Student: The target is a concanavalin A-like lectin/glucanase from Trichoderma, possibly a single domain of it, and the binder is a 75-residue minibinder.

Target sequence: MDQSHAHQGLSHHNRSQEQPHHLQDSYSSSWSGAVIHSPPEGETFNSVSASFVIPKPSIPAGSPNEKFYTVAAWVGIDGASASNVILQTGVDMTIAGDVVKATVSATSSTSGFAIIENVSTGKLVSKYLTSTSALAQRNAEWIVENYMIGPRTSMHFTPLANWSSIVFTDTKASTHKSWLDASNATIMNMAQNKTVMNMAQNKTVITKVTIDSSSVTDTYIYPGRASDSTSD

Starting binder: MERRDPYPPAELAEAVRERLGAVEPLGVATLLDDDDNIIRYVFFKRDGRFYVVEFRAGDDPDDVTEDDIEELSVQ

In silico complex, binder last:
């Protein structure tokens, strides 16, 4: 069960090496991408946006026959480490090839907009949203997600599509005074428990996320399972 | 917490398609509040017009009707 949120529950094993100024990667069972955990001191995030090309997803090799293989890409405010209230918008990856710009804006702690623009066609839709609970407006994130579904006592992941690679470009998180891009965000990689030799519980890393300037590249890297199909 | 709702966006979009006809899904927005009240908005296009439908926790997506959708202005 991830997070109680996406949080860095990993111990540090090899601290003798001098590192560049990069933050240590974090891990989540359902999220991958980039997260800014706090805005500048005394400020709150009121907008998060990015553009991306929707890749064509595929079914991973050796996968069972399921009705849906899904994966979502979205931008959001909160949910990573602050508040369970989340404002997010994006797409399930079903419209391959189009350029989409996704934006969330908080107009108050309980109200905001979700905006989806298909940049390729110039069409834009938006929806004003309200909630009964308040956003903390402290996290900003650009995420690829494997959804969990089911009753709270028996949640399970949906079958995860292989999205190959997605690049969030023009990442921007704004406050009333300033803005940031993802250049100093925490990298979050998706890692899920897989049965490997049954000796120690090993997380299997599903993604490789890199940040270059204001761009976040999120790549599906899972090569398959040792118990995969014999239909090679 | 990354858990959002009992119905993933693809299943909501499929229910919209089955109940409301030939629709093109465009995207999803989610507002998850502290009381586990998930509000999911499915954006879609039909016949050149743009719409949104709201699903709350406990809604049966198979019950969606024409009265549940809101037409959106395109800018």
């Amino acid at each position: 069960m991830d997070q109680s949120h996406a949080h860095q529950g990993l111990s540090h094993h090899n601290r003798s090496q001098e590192q560049p100024h990069h933050l240590q990667d974090s891990y989540s069972s359902s999220w991958s991408g980039a997260v800014i955990h706090s805005p500048p001191e005394g400020e709150t995030f009121n907008s998060v946006s990015a553009s991306f090309v929707i890749p064509k997803p595929s079914i991973p090799a050796g996968s069972p026959n399921e009705k849906f293989y899904t994966v979502a890409a979205w931008v959001g405010i909160d949910g990573a480490s602050a508040s369970n209230v989340i404002l997010q918008t994006g797409v399930d990856m079903t419209i391959a090839g189009d350029v989409v710009k996704a934006t969330v804006s908080a107009t108050s702690s309980t109200s905001g907009f979700a905006i989806i623009e298909n940049v390729s066609t110039g069409k834009l839709v938006s929806k004003y949203l309200t909630s009964t609970s308040a956003l903390a407006q402290r996290n900003a994130e650009w995420i690829v997600e494997n959804y969990m579904i089911g009753p709270r006592t028996s949640m399970h992941f949906t079958p995860l599509a292989n999205w190959s690679s997605i690049v969030f470009t023009d990442t921007k998180a704004s406050t009333h005074k300033s803005w940031l891009d993802a250049s100093n965000a925490t990298i979050m990689n998706m890692a899920q428990n897989k049965t490997v030799m049954n000796m120690a519980q090993n997380k299997t890393v599903i993604t490789k996320v890199t940040i270059d300037s204001s761009s976040v590249t999120d790549t599906y890297i899972y090569p398959g399972r040792a118990s995969d199909s014999t239909s090679d | 917490m990354e858990r959002r709702d009992p119905y993933p966006p693809a299943e909501l979009a499929e229910a919209v398609r089955e109940r409301l006809g030939a629709v093109e899904p465009l995207g999803v927005a989610t507002l998850l509040d502290d009381d586990d009240n998930i509000i999911r908005y499915v954006f879609f296009k039909r016949d050149g017009r743009f719409y949104v439908v709201e699903f709350r926790a406990g809604d049966d997506p198979d019950d969606v009707t024409e009265d549940d959708i809101e037409e959106l202005s395109v800018q």

Where is the site?

Tutor: It spans the target's strands at I86 to V91 and G122 to T130, plus loops bearing F68, Y147 and P151. The binder's first strand pairs with the former stretch, its sheet covers the latter, and its helix and N-terminal loop face the target's loops. Every structure and outcome we discuss is computed, not measured.

Student: What does the mutation E11D do in the binder's helix?

Tutor: It is expected to hurt. E11 lies against the target's F68, whereas aspartate keeps no lasting contact and the binder repositions. The charge is unchanged, so the lost reach probably matters.

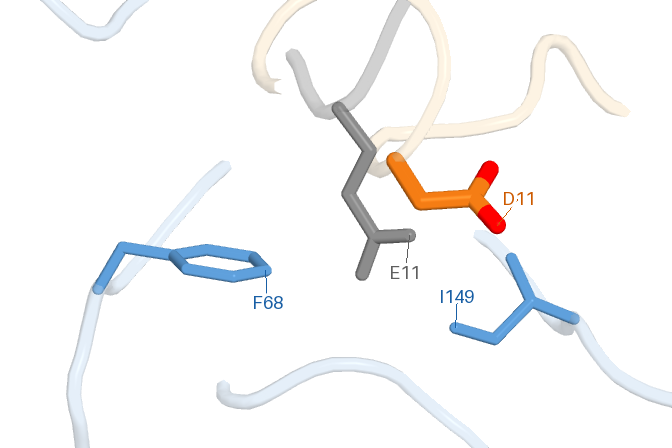
E11D near the target's F68 and I149, with the old side chain gray, the new one orange and target residues blue. Throughout, dashed lines are the polar contacts of just the one model drawn; the discussion ignores those that don't recur across predictions.

Student: And loop mutation D34E with F43Y on the second strand?

Tutor: This candidate is a far poorer predicted binder, with no reliable placement. D34's backbone hydrogen-bonds to the target's S133, and F43 rests on its V125 and K127. A hydroxyl may suit that greasy patch badly, but either mutation could be responsible.

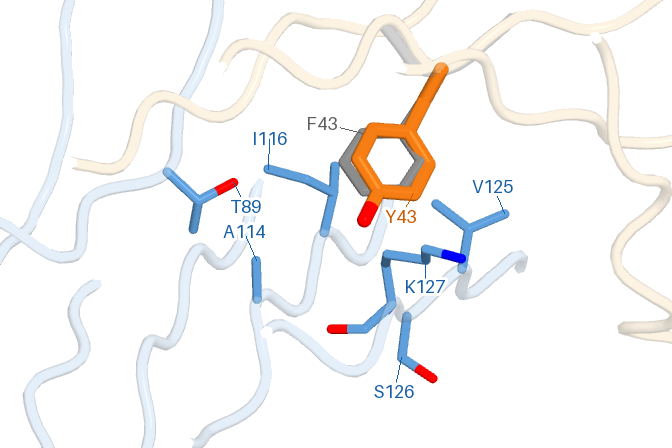
F43Y laid onto the earlier pose, among the target's I116, V125 and K127.

Student: How about A10H in the helix and Y41L on the second strand?

Tutor: Predicted binding is about the same. Histidine keeps the backbone bond to the target's D92 and the contact with T70, adding F68 and T158, while the binder's E11 loses F68. Leucine covers the target's K127 and L129 as tyrosine does, so a ring seems optional there.

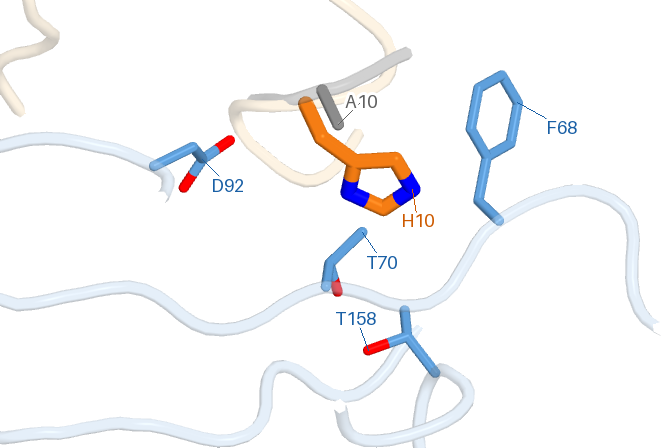
A10H with the target's F68, T70, D92 and T158.

Student: What of E14I, further along the helix?

Tutor: We expect a weaker binder. Glutamate leans on the target's F68, which isoleucine only grazes, and the binder's P8 loses the target's Y147. Greater hydrophobicity apparently cannot replace a long, flexible side chain.

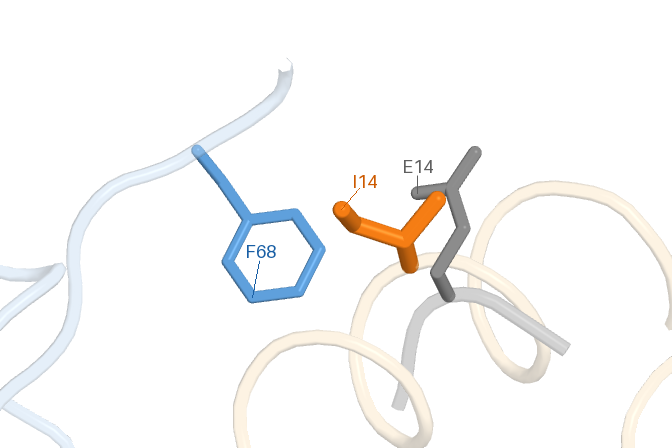
E14I beside the target's F68.

Student: And A22G in a loop, with G27S on the first strand?

Tutor: They are expected to hurt badly, leaving no credible complex. A22 has no stable contact, while G27 skims the target's G90 and V91. Serine might crowd the strand pairing, or the new glycine might loosen the fold.

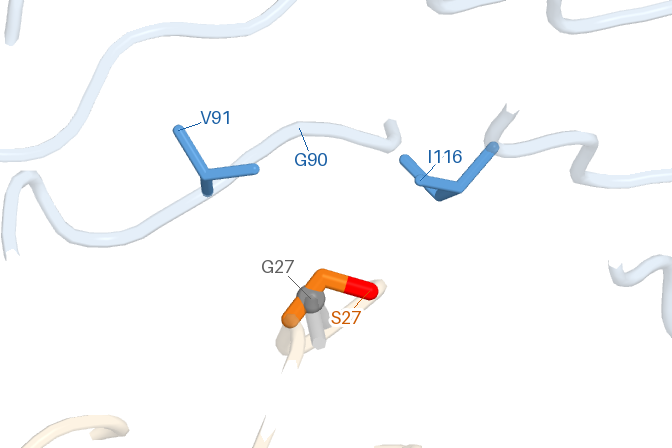
G27S laid onto the earlier pose, near the target's G90, V91 and I116.

Student: What happens with R4Y in the N-terminal loop?

Tutor: Little change is expected. Arginine brushes the target's E145; tyrosine instead settles on P151 as the binder moves. Rings often stack well on proline, but here that brings no clear gain.

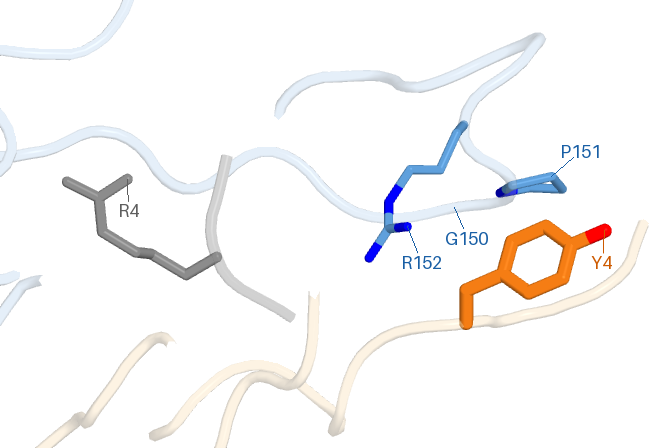
R4Y by the target's G150, P151 and R152, with the old binder laid onto the new pose.

Student: And R3A in that loop, with T30N on the first strand?

Tutor: The pair makes a poorer predicted binder. Alanine gives up a faint contact with the target's R152, and the binder sits differently. Asparagine retains threonine's backbone bond and contact with the target's Q88. It generally favors strands less, though the blame cannot be assigned.

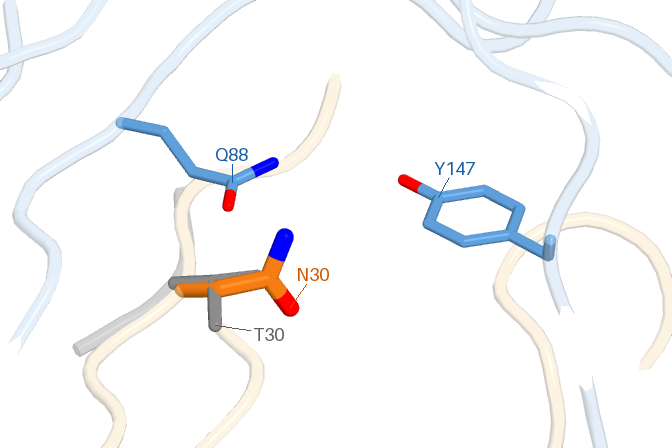
T30N with the target's Q88 and Y147.

Student: How does R4K fare with V52Y on the third strand?

Tutor: Much weaker binding is expected, and no dependable pose emerges. R4 is only marginally in contact, while V52 sits against the target's K127. Crowding by tyrosine is plausible, but is not tested separately.

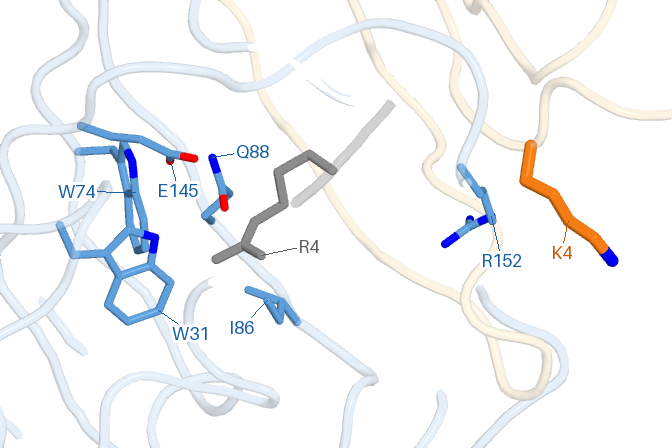
R4K laid onto the earlier pose, near the target's E145 and R152.

Student: What about D36E on the second strand?

Tutor: It is expected neither to help nor to hurt. Neither acid holds a contact with the target, so the extra length probably goes unused. The working design is still the starting sequence.

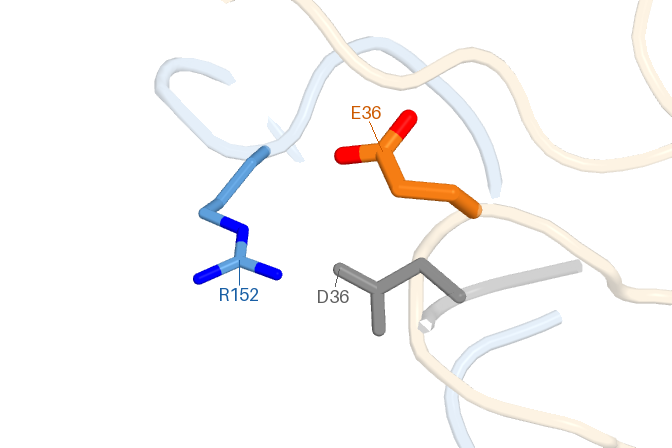
D36E near the target's R152.

Student: And I39T on the second strand, with F50Y on the third?

Tutor: This is a better predicted binder and becomes the working design. Position 39 stays clear of the target, and tyrosine covers the target's K123 and V125 just as phenylalanine does. A hydroxyl may suit the lysine's polar surroundings, but the contacts neither explain the gain nor separate the mutations.

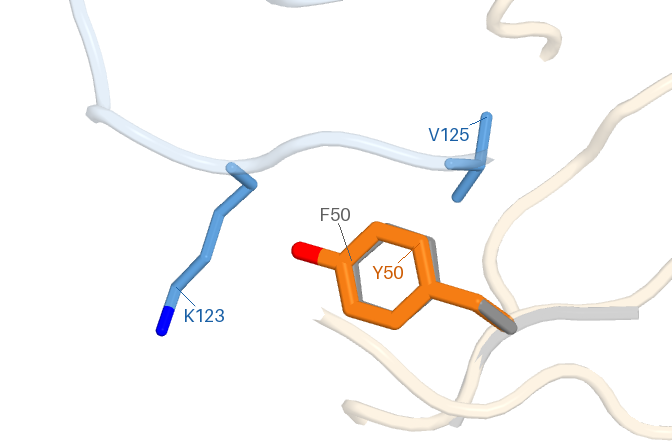
F50Y against the target's K123 and V125.

Student: What do R3V and S73K, in the terminal loops, add?

Tutor: The prediction hardly moves. Valine exchanges a glancing contact with the target's P151 for a closer one with R152, while lysine, like serine, only skims its L124. Neither mutation is kept.

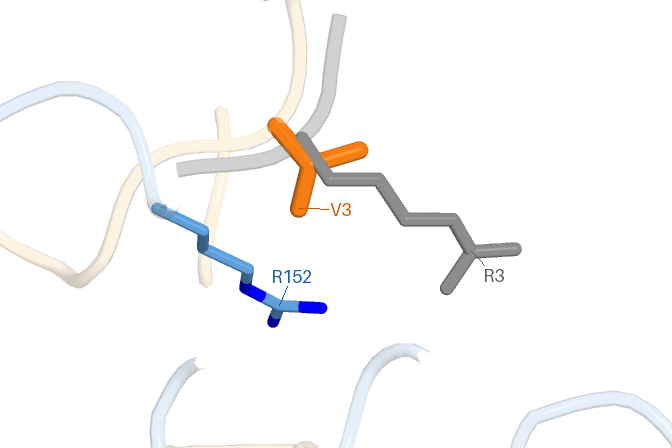
R3V beside the target's R152.

Student: What does R4Y do on this working design?

Tutor: Predicted binding again stays roughly level. Arginine has no settled partner here, and tyrosine finds the target's P151, a contact that seems insufficient by itself.

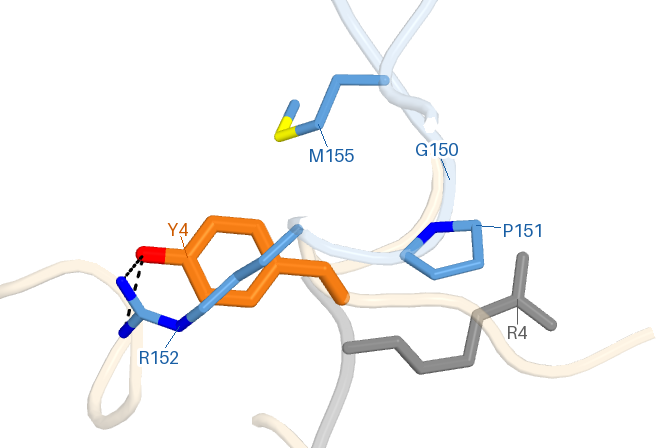
R4Y with the target's G150, P151, R152 and M155.

Student: And A29N on the first strand, with loop mutation D35S?

Tutor: A far weaker binder is expected, with no trustworthy arrangement. A29 lightly meets the target's Q88, T89, A114 and L129, a pocket perhaps too tight for polar asparagine. D35's backbone bonds to the target's R152, so removing the acid there could also matter.

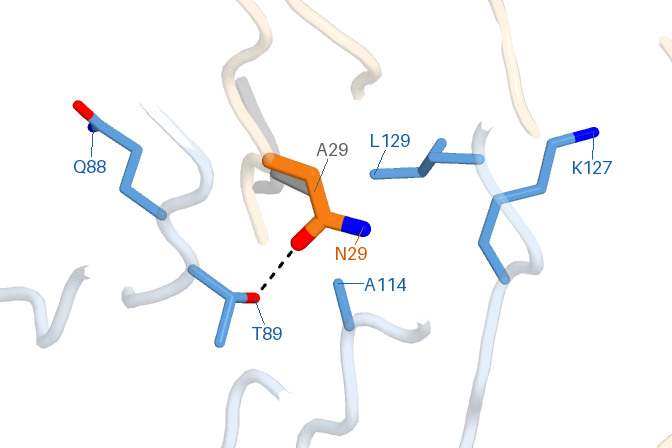
A29N among the target's Q88, T89, A114, K127 and L129.

Student: What about P25M on the first strand?

Tutor: It is expected to help, and joins the working design. Proline grazes the target's T94 and I95, methionine only I95, and the binder's A10 loses the target's T70. Contacts don't explain this; removing proline may let the strand adopt a better shape.

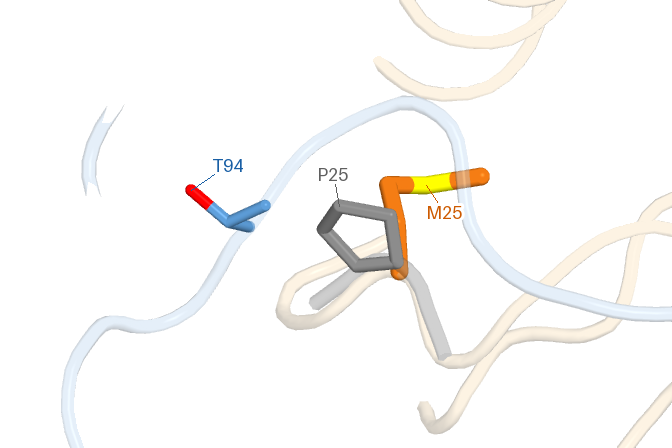
P25M near the target's T94.

Student: And R40M on the second strand?

Tutor: That gives a poorer predicted binder. Arginine's light touch on the target's Y147 disappears, although the binder's L31 and D33 gain contacts around the target's T130 to T132. Added contacts evidently need not improve the prediction.

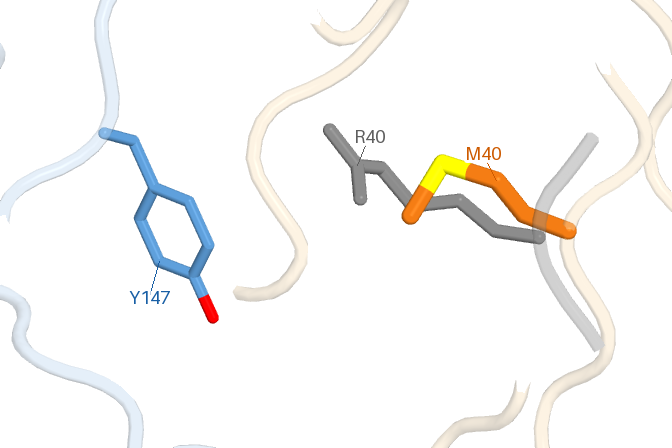
R40M near the target's Y147.

Student: How about D33L on the first strand and F43M on the second?

Tutor: Together they are expected to hurt greatly. D33 skirts the target's N84, V85 and S133, but leucine bonds through its backbone to I86 and nestles against L87 and L129. Those are the usual partners of the binder's L32 and L31, suggesting the strand slips. Meanwhile methionine only brushes the target's V125, where F43 covers I116, V125 and K127. Either change could be costly.

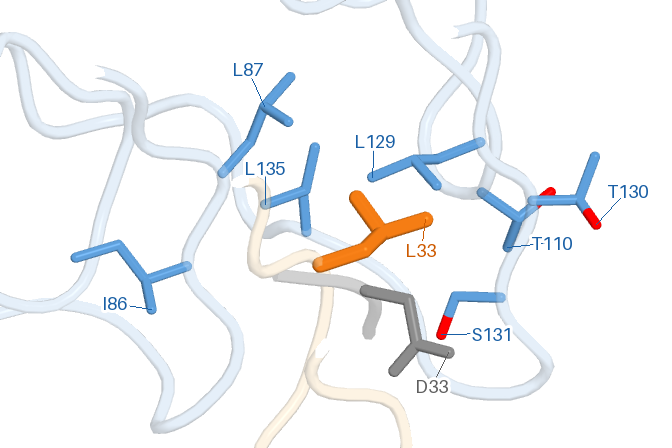
D33L among the target's I86, L87, L129 and L135, with the old binder laid onto the new pose.

Student: And R4Y with P8T, both in the N-terminal loop?

Tutor: This candidate is expected to be a stronger binder, and both mutations enter the working design. Tyrosine, replacing an unengaged arginine, lies over the target's G150 and P151. Threonine keeps proline's contact with the target's T158 and trades I149 for Y147. Since R4Y alone is neutral in earlier designs, P8T or the combination may be responsible, perhaps by relaxing the loop.

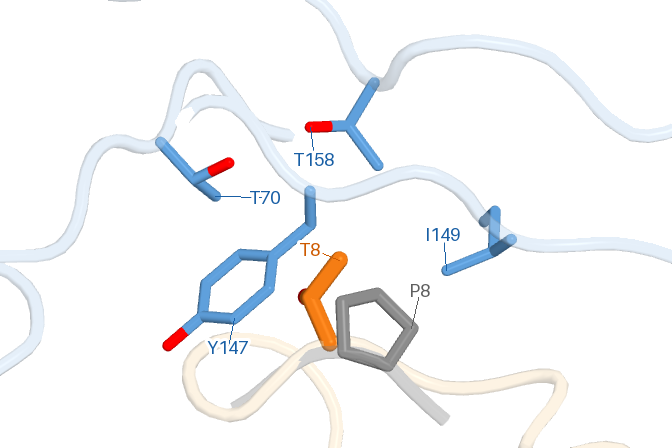
P8T with the target's T70, Y147, I149 and T158.

Student: What about Y4P, with L26P on the first strand?

Tutor: Expect a weaker binder. Position 4 leaves the target's G150 and P151 for I149, R152 and M155, and position 26 loses its faint contact with V125. As the binder moves, its T8, A10 and E11 lose the target's Y147, D92 and F68, respectively. Either proline might distort the backbone.

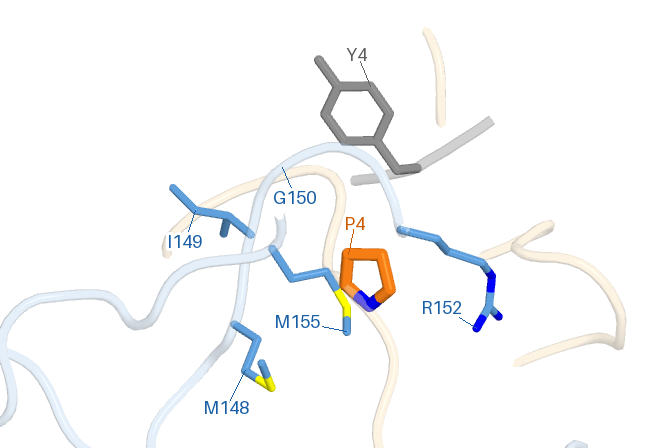
Y4P near the target's I149, R152 and M155, with the old binder laid onto the new pose.

Student: Which design is best overall?

Tutor: The one carrying R4Y, P8T, P25M, I39T and F50Y. It is a far better predicted binder than the start, with a confidently modelled interface.

Final binder: MERYDPYTPAELAEAVRERLGAVEMLGVATLLDDDDNITRYVFFKRDGRYYVVEFRAGDDPDDVTEDDIEELSVQ

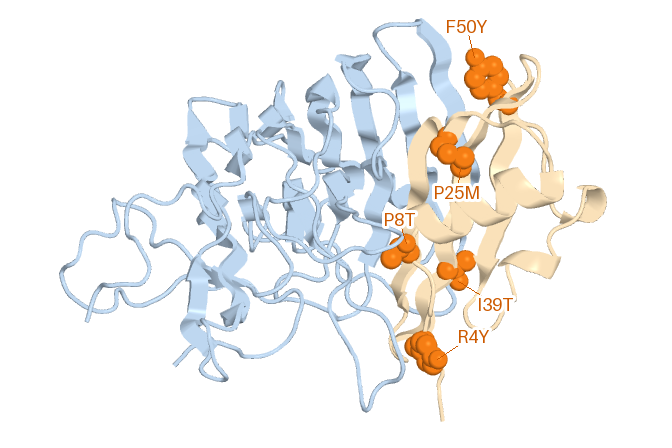
The final complex, with the target pale blue, the binder pale orange and side chains that differ from the start as orange spheres.

Student: So what does this target want?

Tutor: The predictions favor a binder strand whose V28, T30 and L32 make backbone bonds along the target's I86 to G90, with hydrophobic L31 against its L87 and L129. Binder positions 41, 43, 50 and 52 offer nonpolar surfaces to the target's K123 to L129, and the binder's E70 forms a salt bridge with K127. Long glutamates at binder positions 11 and 14 suit the target's F68, while the binder's Y4 and T8 meet its P151 and Y147.

They disfavor shortening E11, branching at 14 and replacing R40 with methionine. More tentatively, since these mutations come in pairs, they favor keeping positions 27, 29 and 52 small, retaining D33 and F43, and avoiding new prolines at 4 and 26.